Student: The site on this target, 5-formyltetrahydrofolate cyclo-ligase from an Alphaproteobacteria bacterium, mixes greasy side chains with charges of both signs. How does a 63-residue minibinder cover the first without stranding the second?

The target sequence: MTHSGSDLTKSDLRKKYREIRDEAASNVTIASFAAARHFQGIIEIPESGVVAGYWPMRNEFDSRPLMVKLREAGHPLALPVVVGKDQPLVFKEWSPGDVLVEGGFGTQVPHASARELVPDVALVPMLAFDAEGYRLGYGGGFYDRTLAQAPMKWQTLSVGLAFAAQEAEKLPREKHDHKLHWIVTEQGTRTFV

The starting binder: MSEEERRALREFRQDLRIAFLIFGPKIQEVVESSLRERRDSPIYEEMLRIYEEYLEAWRRRNR

Predicted structure:
Amino acid sequence: MTHSGSDLTKSDLRKKYREIRDEAASNVTIASFAAARHFQGIIEIPESGVVAGYWPMRNEFDSRPLMVKLREAGHPLALPVVVGKDQPLVFKEWSPGDVLVEGGFGTQVPHASARELVPDVALVPMLAFDAEGYRLGYGGGFYDRTLAQAPMKWQTLSVGLAFAAQEAEKLPREKHDHKLHWIVTEQGTRTFV
Amino acid sequence: MSEEERRALREFRQDLRIAFLIFGPKIQEVVESSLRERRDSPIYEEMLRIYEEYLEAWRRRNR
Repeated sequence: MTHSGSDLTKSDLRKKYREIRDEAASNVTIASFAAARHFQGIIEIPESGVVAGYWPMRNEFDSRPLMVKLREAGHPLALPVVVGKDQPLVFKEWSPGDVLVEGGFGTQVPHASARELVPDVALVPMLAFDAEGYRLGYGGGFYDRTLAQAPMKWQTLSVGLAFAAQEAEKLPREKHDHKLHWIVTEQGTRTFV
Repeated sequence: MSEEERRALREFRQDLRIAFLIFGPKIQEVVESSLRERRDSPIYEEMLRIYEEYLEAWRRRNR
């Protein structure tokens, strides 16, 4: 029995796209400002709407230039906090200059006293995305779980941030996987809706 | 100077400040490399002047 050359497991795909991302990350600083330019004027955020970013880990696409630009445009910022292995993420307010603390799974998070916010826009990290707006995450399912539940299910615009090289032809997907509304890369902005 | 060029220069000034805020002085090499790639831009000379002024002010503040 022969398999087609495209029958990769999620584990195999994560390994492949981690390597692709790591190579692309040599240009992450320039790419992150380019992505911020591609976001602005195309993706609308409600006045004073809350933007959830993420603190980049390893070679993730750097959301911080865009976050700071949006903060200066009047948007409160929040960062994700893991509160349990199978629980949705909680988002806590963060502003440039605030001290970050260790938050589990290698994350850095706002101080425990920071207020919880419900994002109007979520910037979403990934290992890969496809032309239909599905992404390959790190395996914990946190963003899929979080974006599938109230209040974010009804309120939050999901915007993936990635290097253009992280686009896959077709990703395996599961019934409950979240479809992104937008993807922004250093090469441009694309809607999936 | 056109309004589009004025807007681009305002954005460049903002990007410089944000880059130094996030990455610190090590970002100088990246900015300078990016400027070299934009040498043919009609606003290149103004971008260079803005960068040099910003760098001088930043060094004065962080002595």

Tutor: In the starting model, binder helix 1 lays Ile18, Ala19, Ile22 and Phe23 across the target's Thr29, Phe33, Pro65 and Val68, while helix 2 reaches target Thr29 and Ile30. Binder Asp15 pairs with target Arg37 and Lys69, and binder Gln14 and Arg17 with target Glu72. All structures and binding changes here are computed, not measured, and every mutation is in the binder.

Student: If p.Ser33His/p.Ser34Trp/p.Arg36Glu were built, would it beat the starting design?

Tutor: Most likely, the predictions say. On helix 2, the serines offered little, whereas His33 rests against target Ile30 and Trp34 against target Phe33. Position 36 makes no lasting contact either way. Binder Glu37 gains a salt bridge to target Arg37, though binder Ile27 leaves target Thr29. Rings covering nonpolar surface plausibly help, but no mutation is tested alone. This becomes the current lead.

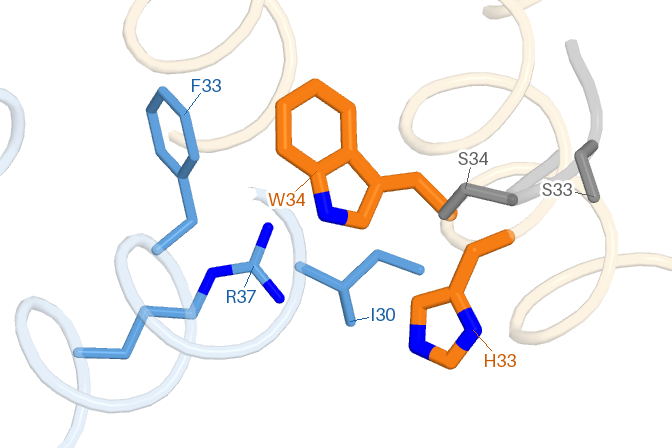
Binder p.Ser34Trp/p.Ser33His beside target Ile30, Phe33 and Arg37, with old side chains gray, new ones orange and target residues blue. Only one of the repeated predictions is pictured each time, with dashes for its possible hydrogen bonds; some don't hold up in repeat predictions, and the text doesn't count them.

Student: Is p.Phe20Met/p.Ile22Val/p.Glu29Leu going to bind worse?

Tutor: No, about equally by prediction, so the lead stands. Position 20 stays off the interface. The shorter Val22 keeps target Arg64 but loses Pro65, and Leu29 settles against target Ile30, which the glutamate only brushed. Binder Phe23 gains target Phe33 and Asp62, while binder Gln14 loses target Lys69. Gains and losses may cancel.

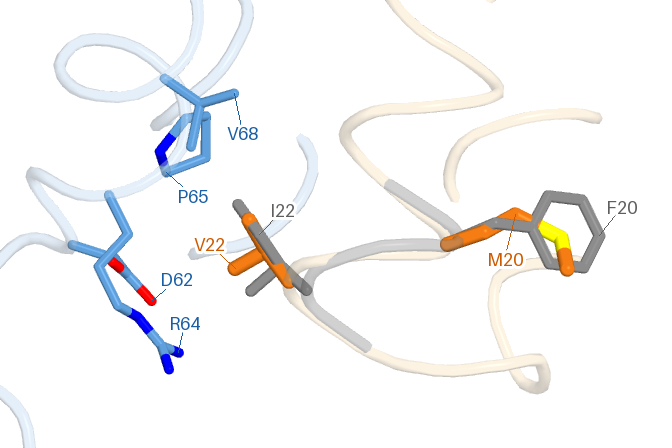
Binder p.Ile22Val/p.Phe20Met with target Asp62, Arg64, Pro65 and Val68.

Student: Suppose someone swaps in p.Glu11Trp/p.Gln14Trp/p.Leu21Gly. An upgrade?

Tutor: No, a predicted downgrade. Trp11, like the glutamate, only grazes target Arg37. Trp14 keeps the glutamine's contacts with target Lys69 and Glu72 and adds Gln40. Gly21 loses a faint touch on target Val68. The contacts hardly explain the decline, though glycine may loosen helix 1.

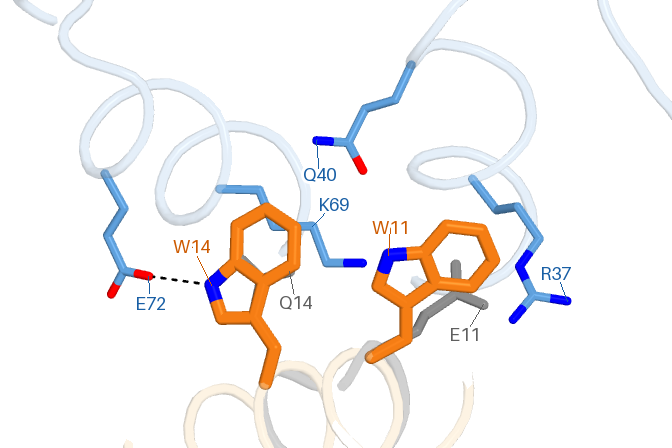
Binder p.Gln14Trp/p.Glu11Trp with target Arg37, Gln40, Lys69 and Glu72.

Student: Is p.Gln14Phe/p.Asp15Ile/p.Leu21Ala an improvement or a regression?

Tutor: A large predicted regression, with no reliable placement on the target. Phe14 cannot form the glutamine's hydrogen bond to target Glu72, Ile15 cannot form the aspartate's salt bridges, and Ala21 offers target Val68 less. Presumably this charged end of the site needs polar partners.

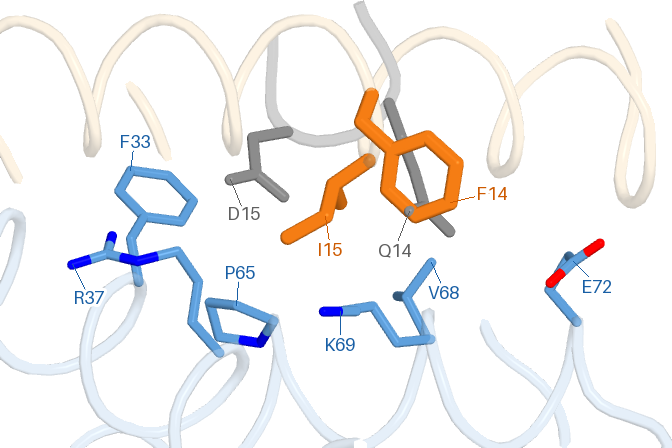
Binder p.Asp15Ile/p.Gln14Phe with target Phe33, Arg37, Pro65, Val68, Lys69 and Glu72.

Student: Would p.Ile18Ser/p.Phe23Arg/p.Glu37Arg, once made, outdo the current lead?

Tutor: Probably not; it is predicted to fall far short, without a trustworthy pose. In the lead, binder Ile18 nestles among target Phe33, Pro65, Val68 and Lys69, and binder Phe23 covers target Thr29. Both become polar, while the new arginine at 37 would face the target's own Arg37. Any of these could be responsible.

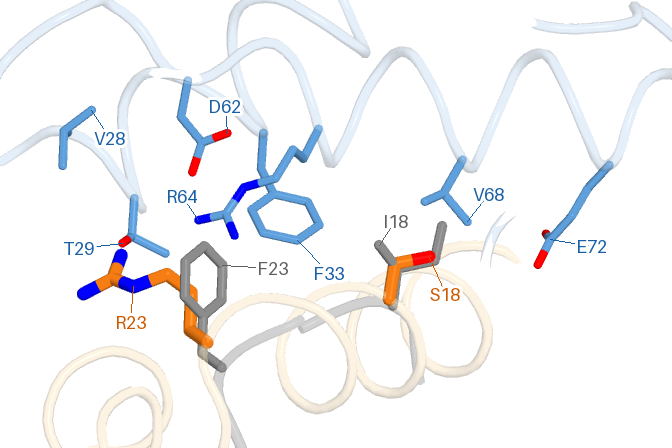
Binder p.Ile18Ser/p.Phe23Arg, laid onto the earlier pose, with target Val28, Thr29, Phe33, Asp62, Arg64, Val68 and Glu72.

Student: Should we expect p.Glu11Asp/p.Ile18Ala/p.Leu21Met to bind less well?

Tutor: Yes, it is modelled as weaker. Asp11 now leans on target Arg37 and Met21 reaches target Val68 and Pro96, but Ala18 keeps only target Phe33 and Val68. Binder Gln14 and Glu37 also lose their polar links. Extra contact at the edge seemingly cannot repay a hollow in the middle.

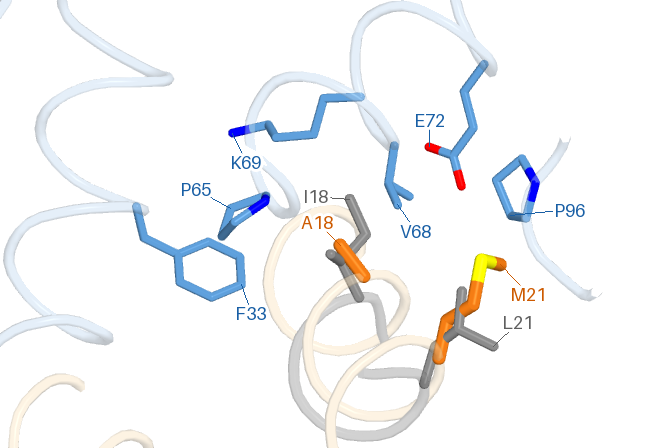
Binder p.Ile18Ala/p.Leu21Met with target Phe33, Pro65, Val68, Lys69, Glu72 and Pro96.

Student: Would swapping in p.Ile22Glu/p.His33Tyr/p.Glu37Gln be an upgrade?

Tutor: No, a steep predicted downgrade, and the docking is uncertain. Glu22 might seem suited to target Arg64, but it puts charge where isoleucine also covered target Pro65. Tyr33 enlarges the ring that met target Ile30, and Gln37 removes the charge paired with target Arg37. Their effects cannot be separated.

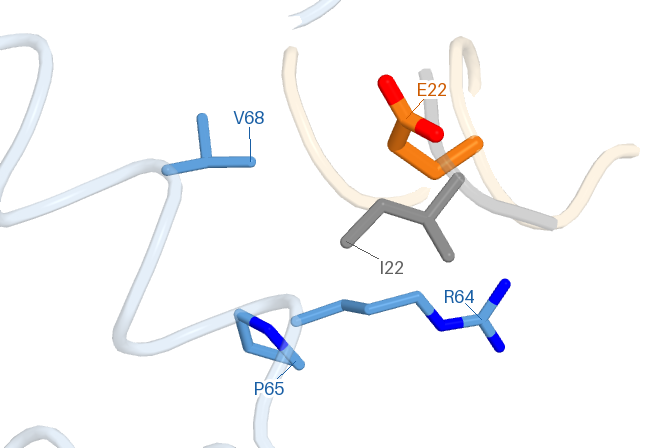
Binder p.Ile22Glu, laid onto the earlier pose, with target Arg64, Pro65 and Val68.

Student: For binding, is p.Asp15Ala/p.Ile18Met/p.Val30Ile a step forward or back?

Tutor: A long step back by prediction, with no dependable arrangement. Ala15 cannot pair with target Arg37 and Lys69. Met18 and Ile30 remain greasy but change shape, the first at the centre of the site, the second over target Thr29 and Ile30. The missing charge is a reasonable suspect, though unproven.

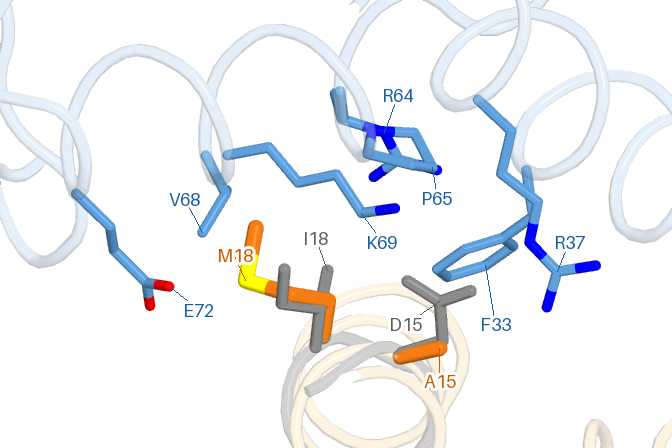
Binder p.Ile18Met/p.Asp15Ala, laid onto the earlier pose, with target Phe33, Arg37, Arg64, Pro65, Val68, Lys69 and Glu72.

Student: Assuming p.Arg17Gln/p.Ile22Leu/p.Phe23Met were built, would it beat the current lead?

Tutor: Probably not; it is computed to fall short. Leu22 still meets target Arg64 and Pro65, and Met23 still meets target Thr29. The clearest change is that neutral Gln17 only skims target Glu72, suggesting that the arginine's salt bridge matters.

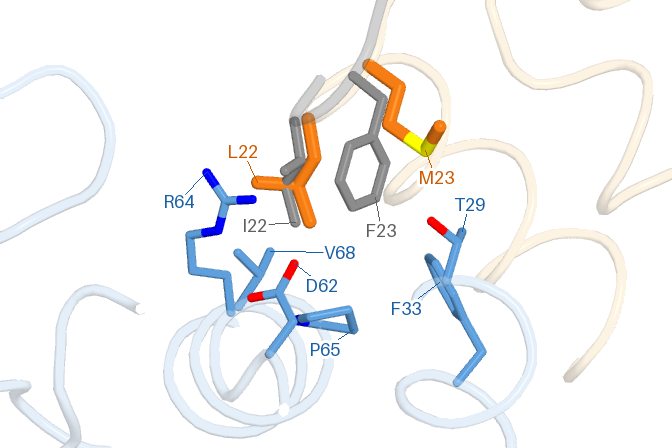
Binder p.Ile22Leu/p.Phe23Met with target Thr29, Phe33, Asp62, Arg64, Pro65 and Val68.

Student: Is p.Arg17Asp/p.Ile22Val/p.Phe23Ile going to bind worse?

Tutor: Yes, far worse in the prediction, which finds no convincing pose. Asp17 would confront target Glu72 with like charge, and Ile23 replaces the ring over target Thr29. Val22 has already appeared in a mutant that held level, so suspicion falls mainly on the other two.

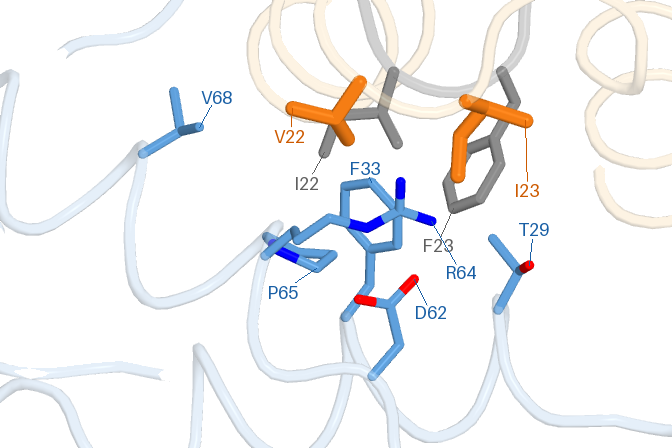
Binder p.Ile22Val/p.Phe23Ile with target Thr29, Phe33, Asp62, Arg64, Pro65 and Val68.

Student: Suppose we put in p.Ile18Val/p.Val30Asn/p.Trp34His. Is that an upgrade?

Tutor: No, a severe predicted downgrade, leaving the placement in doubt. Val18 shortens the central side chain, Asn30 brings an amide against target Thr29 and Ile30, and His34 offers target Phe33 a smaller, more polar ring. Both helices probably lose nonpolar cover at once.

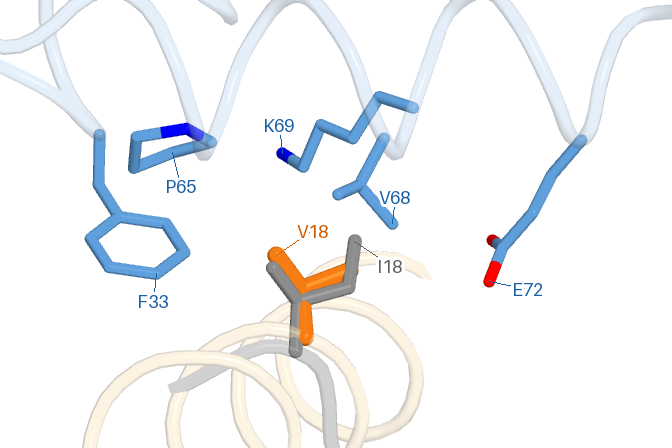
Binder p.Ile18Val with target Phe33, Pro65, Val68, Lys69 and Glu72.

Student: Does p.Arg17Val/p.Leu21Ile/p.Glu29Tyr improve on the current lead or regress?

Tutor: It is predicted to regress sharply. Ile21 sits more firmly on target Val68, and Tyr29 hydrogen-bonds to target Thr29 while covering Ile30. But Val17 loses target Glu72, as does binder Gln14, and binder Glu37 loses its salt bridge. Those polar links appear to outweigh the new packing.

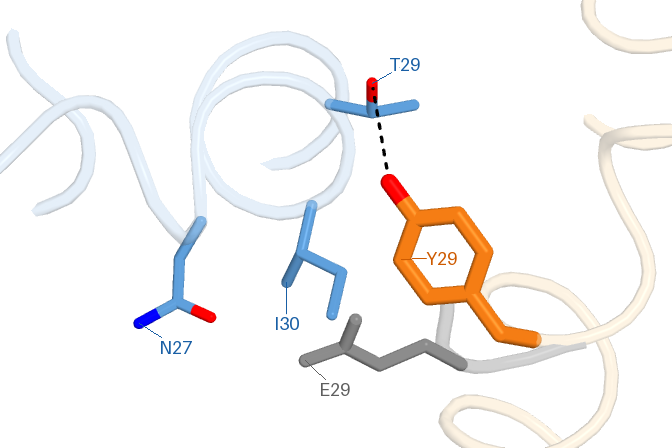
Binder p.Glu29Tyr with target Asn27, Thr29 and Ile30.

Student: If p.Glu11Asp/p.Glu29Leu/p.Val30Leu were made, would it come out ahead?

Tutor: Probably not; they are predicted to be even, so the lead is unchanged. Asp11 has no lasting partner and Leu29 only brushes target Ile30. Leu30 keeps the valine's contacts and adds target Phe33, but binder Asp15 loses target Arg37 and binder Ile18 loses target Pro65. A larger side chain seems to fit at 30, without net gain here.

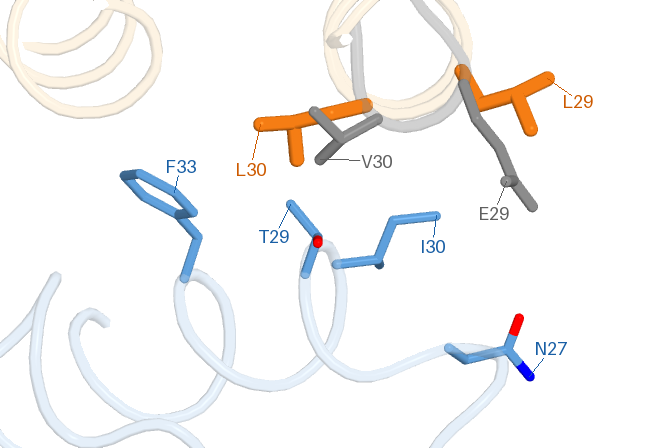
Binder p.Val30Leu/p.Glu29Leu with target Asn27, Thr29, Ile30 and Phe33.

Student: Will p.Asp15Ile/p.Ala19Ile/p.Ile22Trp bind more weakly?

Tutor: Yes, much more weakly by prediction, and in a different pose. Ile15 trades salt bridges for packing against target Phe33, Pro65, Val68 and Lys69. Position 19 moves from target Phe33 to Val68, and position 22 from target Arg64 and Pro65 to Arg71 and Pro96. Added bulk and lost charge may together displace helix 1.

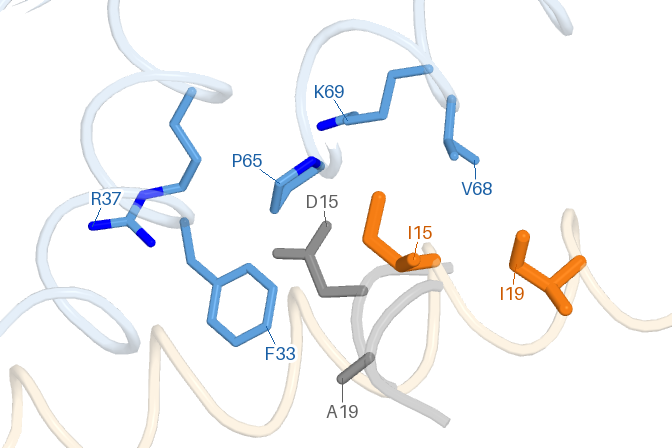
Binder p.Asp15Ile/p.Ala19Ile with target Phe33, Arg37, Pro65, Val68 and Lys69.

Student: Would changing to p.Asp15Ser/p.Ala19Lys/p.Val30Thr be an upgrade?

Tutor: No, a heavy predicted downgrade, with no credible docking. Ser15 is polar but lacks the charge that matched target Arg37 and Lys69. Lys19 puts a long, charged chain where alanine met target Phe33, and Thr30 brings a hydroxyl toward target Ile30. Each is a plausible cost.

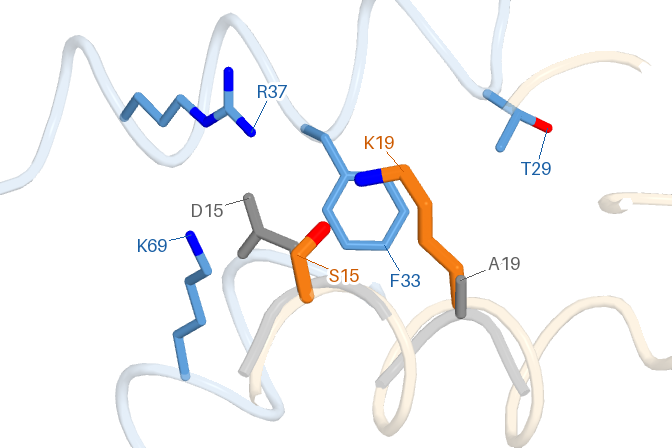
Binder p.Asp15Ser/p.Ala19Lys, laid onto the earlier pose, with target Thr29, Phe33, Arg37 and Lys69.

Student: Is p.Ile22Val/p.Pro25Asn/p.Glu29Leu an improvement or a regression?

Tutor: A predicted improvement, and it becomes the current lead. Val22 keeps target Arg64 without Pro65, Leu29 rests on target Ile30, binder Leu21 gains target Val68, and binder Phe23 gains target Phe33 and Asp62. Yet the same contacts arose in the level mutant that carried p.Phe20Met instead of p.Pro25Asn, so they don't explain the difference. Position 25 lies in a loop, without steady target contact. Asparagine may ease that turn, or keeping Phe20 may matter.

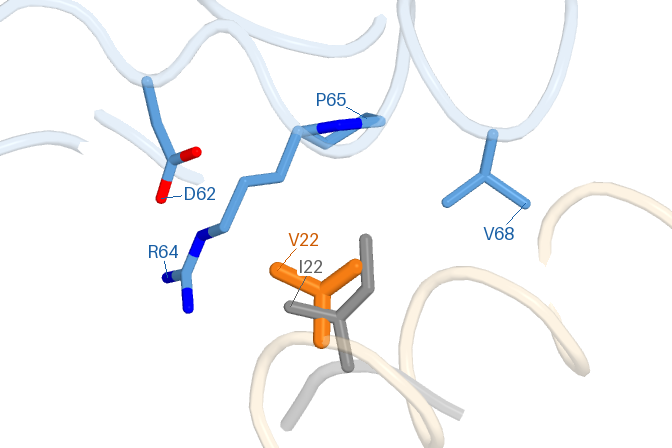
Binder p.Ile22Val with target Asp62, Arg64, Pro65 and Val68.

Student: Assuming p.Leu21Met/p.Tyr54Leu/p.Trp58Phe were built, would it beat the current lead?

Tutor: Probably not; it is expected to fall short. Met21 meets target Val68 as leucine did, and positions 54 and 58, on helix 3, stay clear of the target. Still, binder Phe23 loses target Phe33, binder Leu29 loses target Ile30, and binder Val30 loses target Thr29. Smaller side chains on helix 3 may support the binding helices less well.

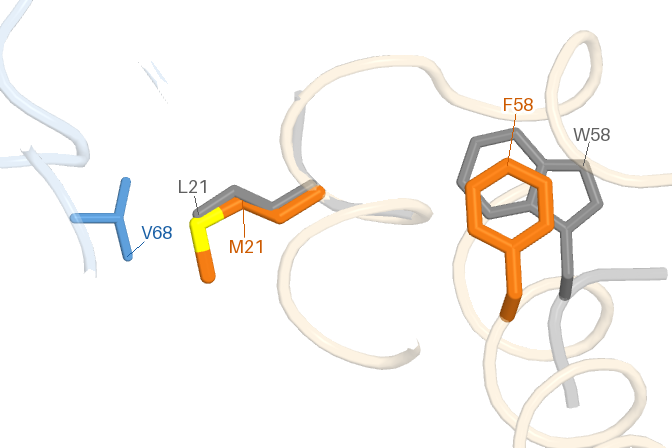
Binder p.Leu21Met/p.Trp58Phe with target Val68 drawn.

Student: Is p.Leu29Trp/p.Val30Arg/p.Glu37Ala going to bind worse?

Tutor: Yes, far worse as modelled. Trp29 and Arg30 both lose target Ile30, the arginine keeping only target Thr29, and Ala37 gives up the salt bridge. Binder His33 and Trp34 lose their partners too, so much of helix 2 lets go, perhaps because bulk and charge crowd a nonpolar patch.

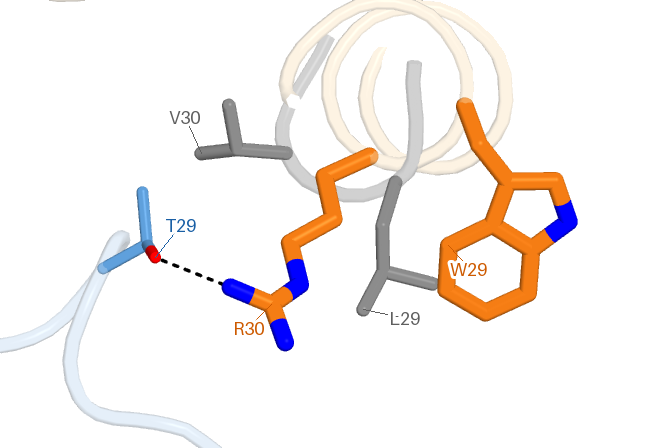
Binder p.Val30Arg/p.Leu29Trp beside target Thr29, with the old binder laid onto the new pose.

Student: Which design comes out best overall?

Tutor: The one carrying p.Ile22Val/p.Pro25Asn/p.Glu29Leu/p.Ser33His/p.Ser34Trp/p.Arg36Glu. It is predicted to bind far better than the start, with a confidently modelled interface.

Its sequence: MSEEERRALREFRQDLRIAFLVFGNKIQLVVEHWLEERRDSPIYEEMLRIYEEYLEAWRRRNR

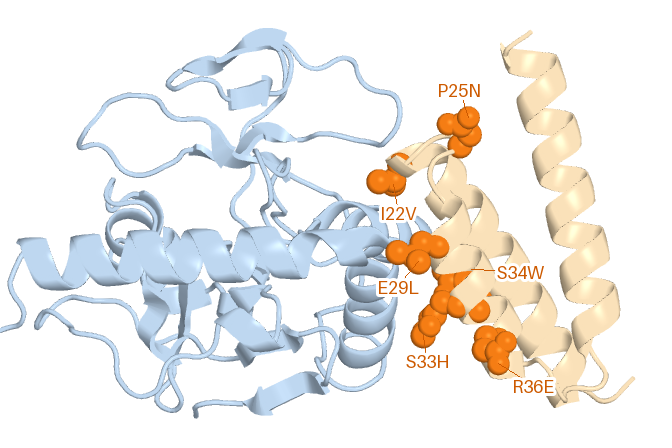
The whole final complex, target pale blue and binder pale orange, with side chains that differ from the start as orange spheres.

Student: So what does this target want from a binder?

Tutor: The predictions favor a nonpolar centre bordered by matched charges, though the mutations came in groups, so each preference is an inference. On binder helix 1, they favor Ile18 among target Phe33, Pro65, Val68 and Lys69, a small Ala19 against target Phe33, and a modest aliphatic residue at 22 beside target Arg64. Binder Leu21 covers target Val68, and binder Phe23 spans target Thr29, Phe33, Asp62 and Pro65.

On helix 2, they favor leucine at 29, valine or leucine at 30 and histidine at 33 around target Ile30, with tryptophan at 34 on target Phe33. At the border, binder Asp15 meets target Arg37 and Lys69, binder Glu37 meets target Arg37, and binder Gln14 and Arg17 meet target Glu72.

They disfavor removing or reversing those charges, shrinking binder Ile18, adding bulk at 19 and 22, putting polar groups at 30, and trimming the aromatic residues of helix 3.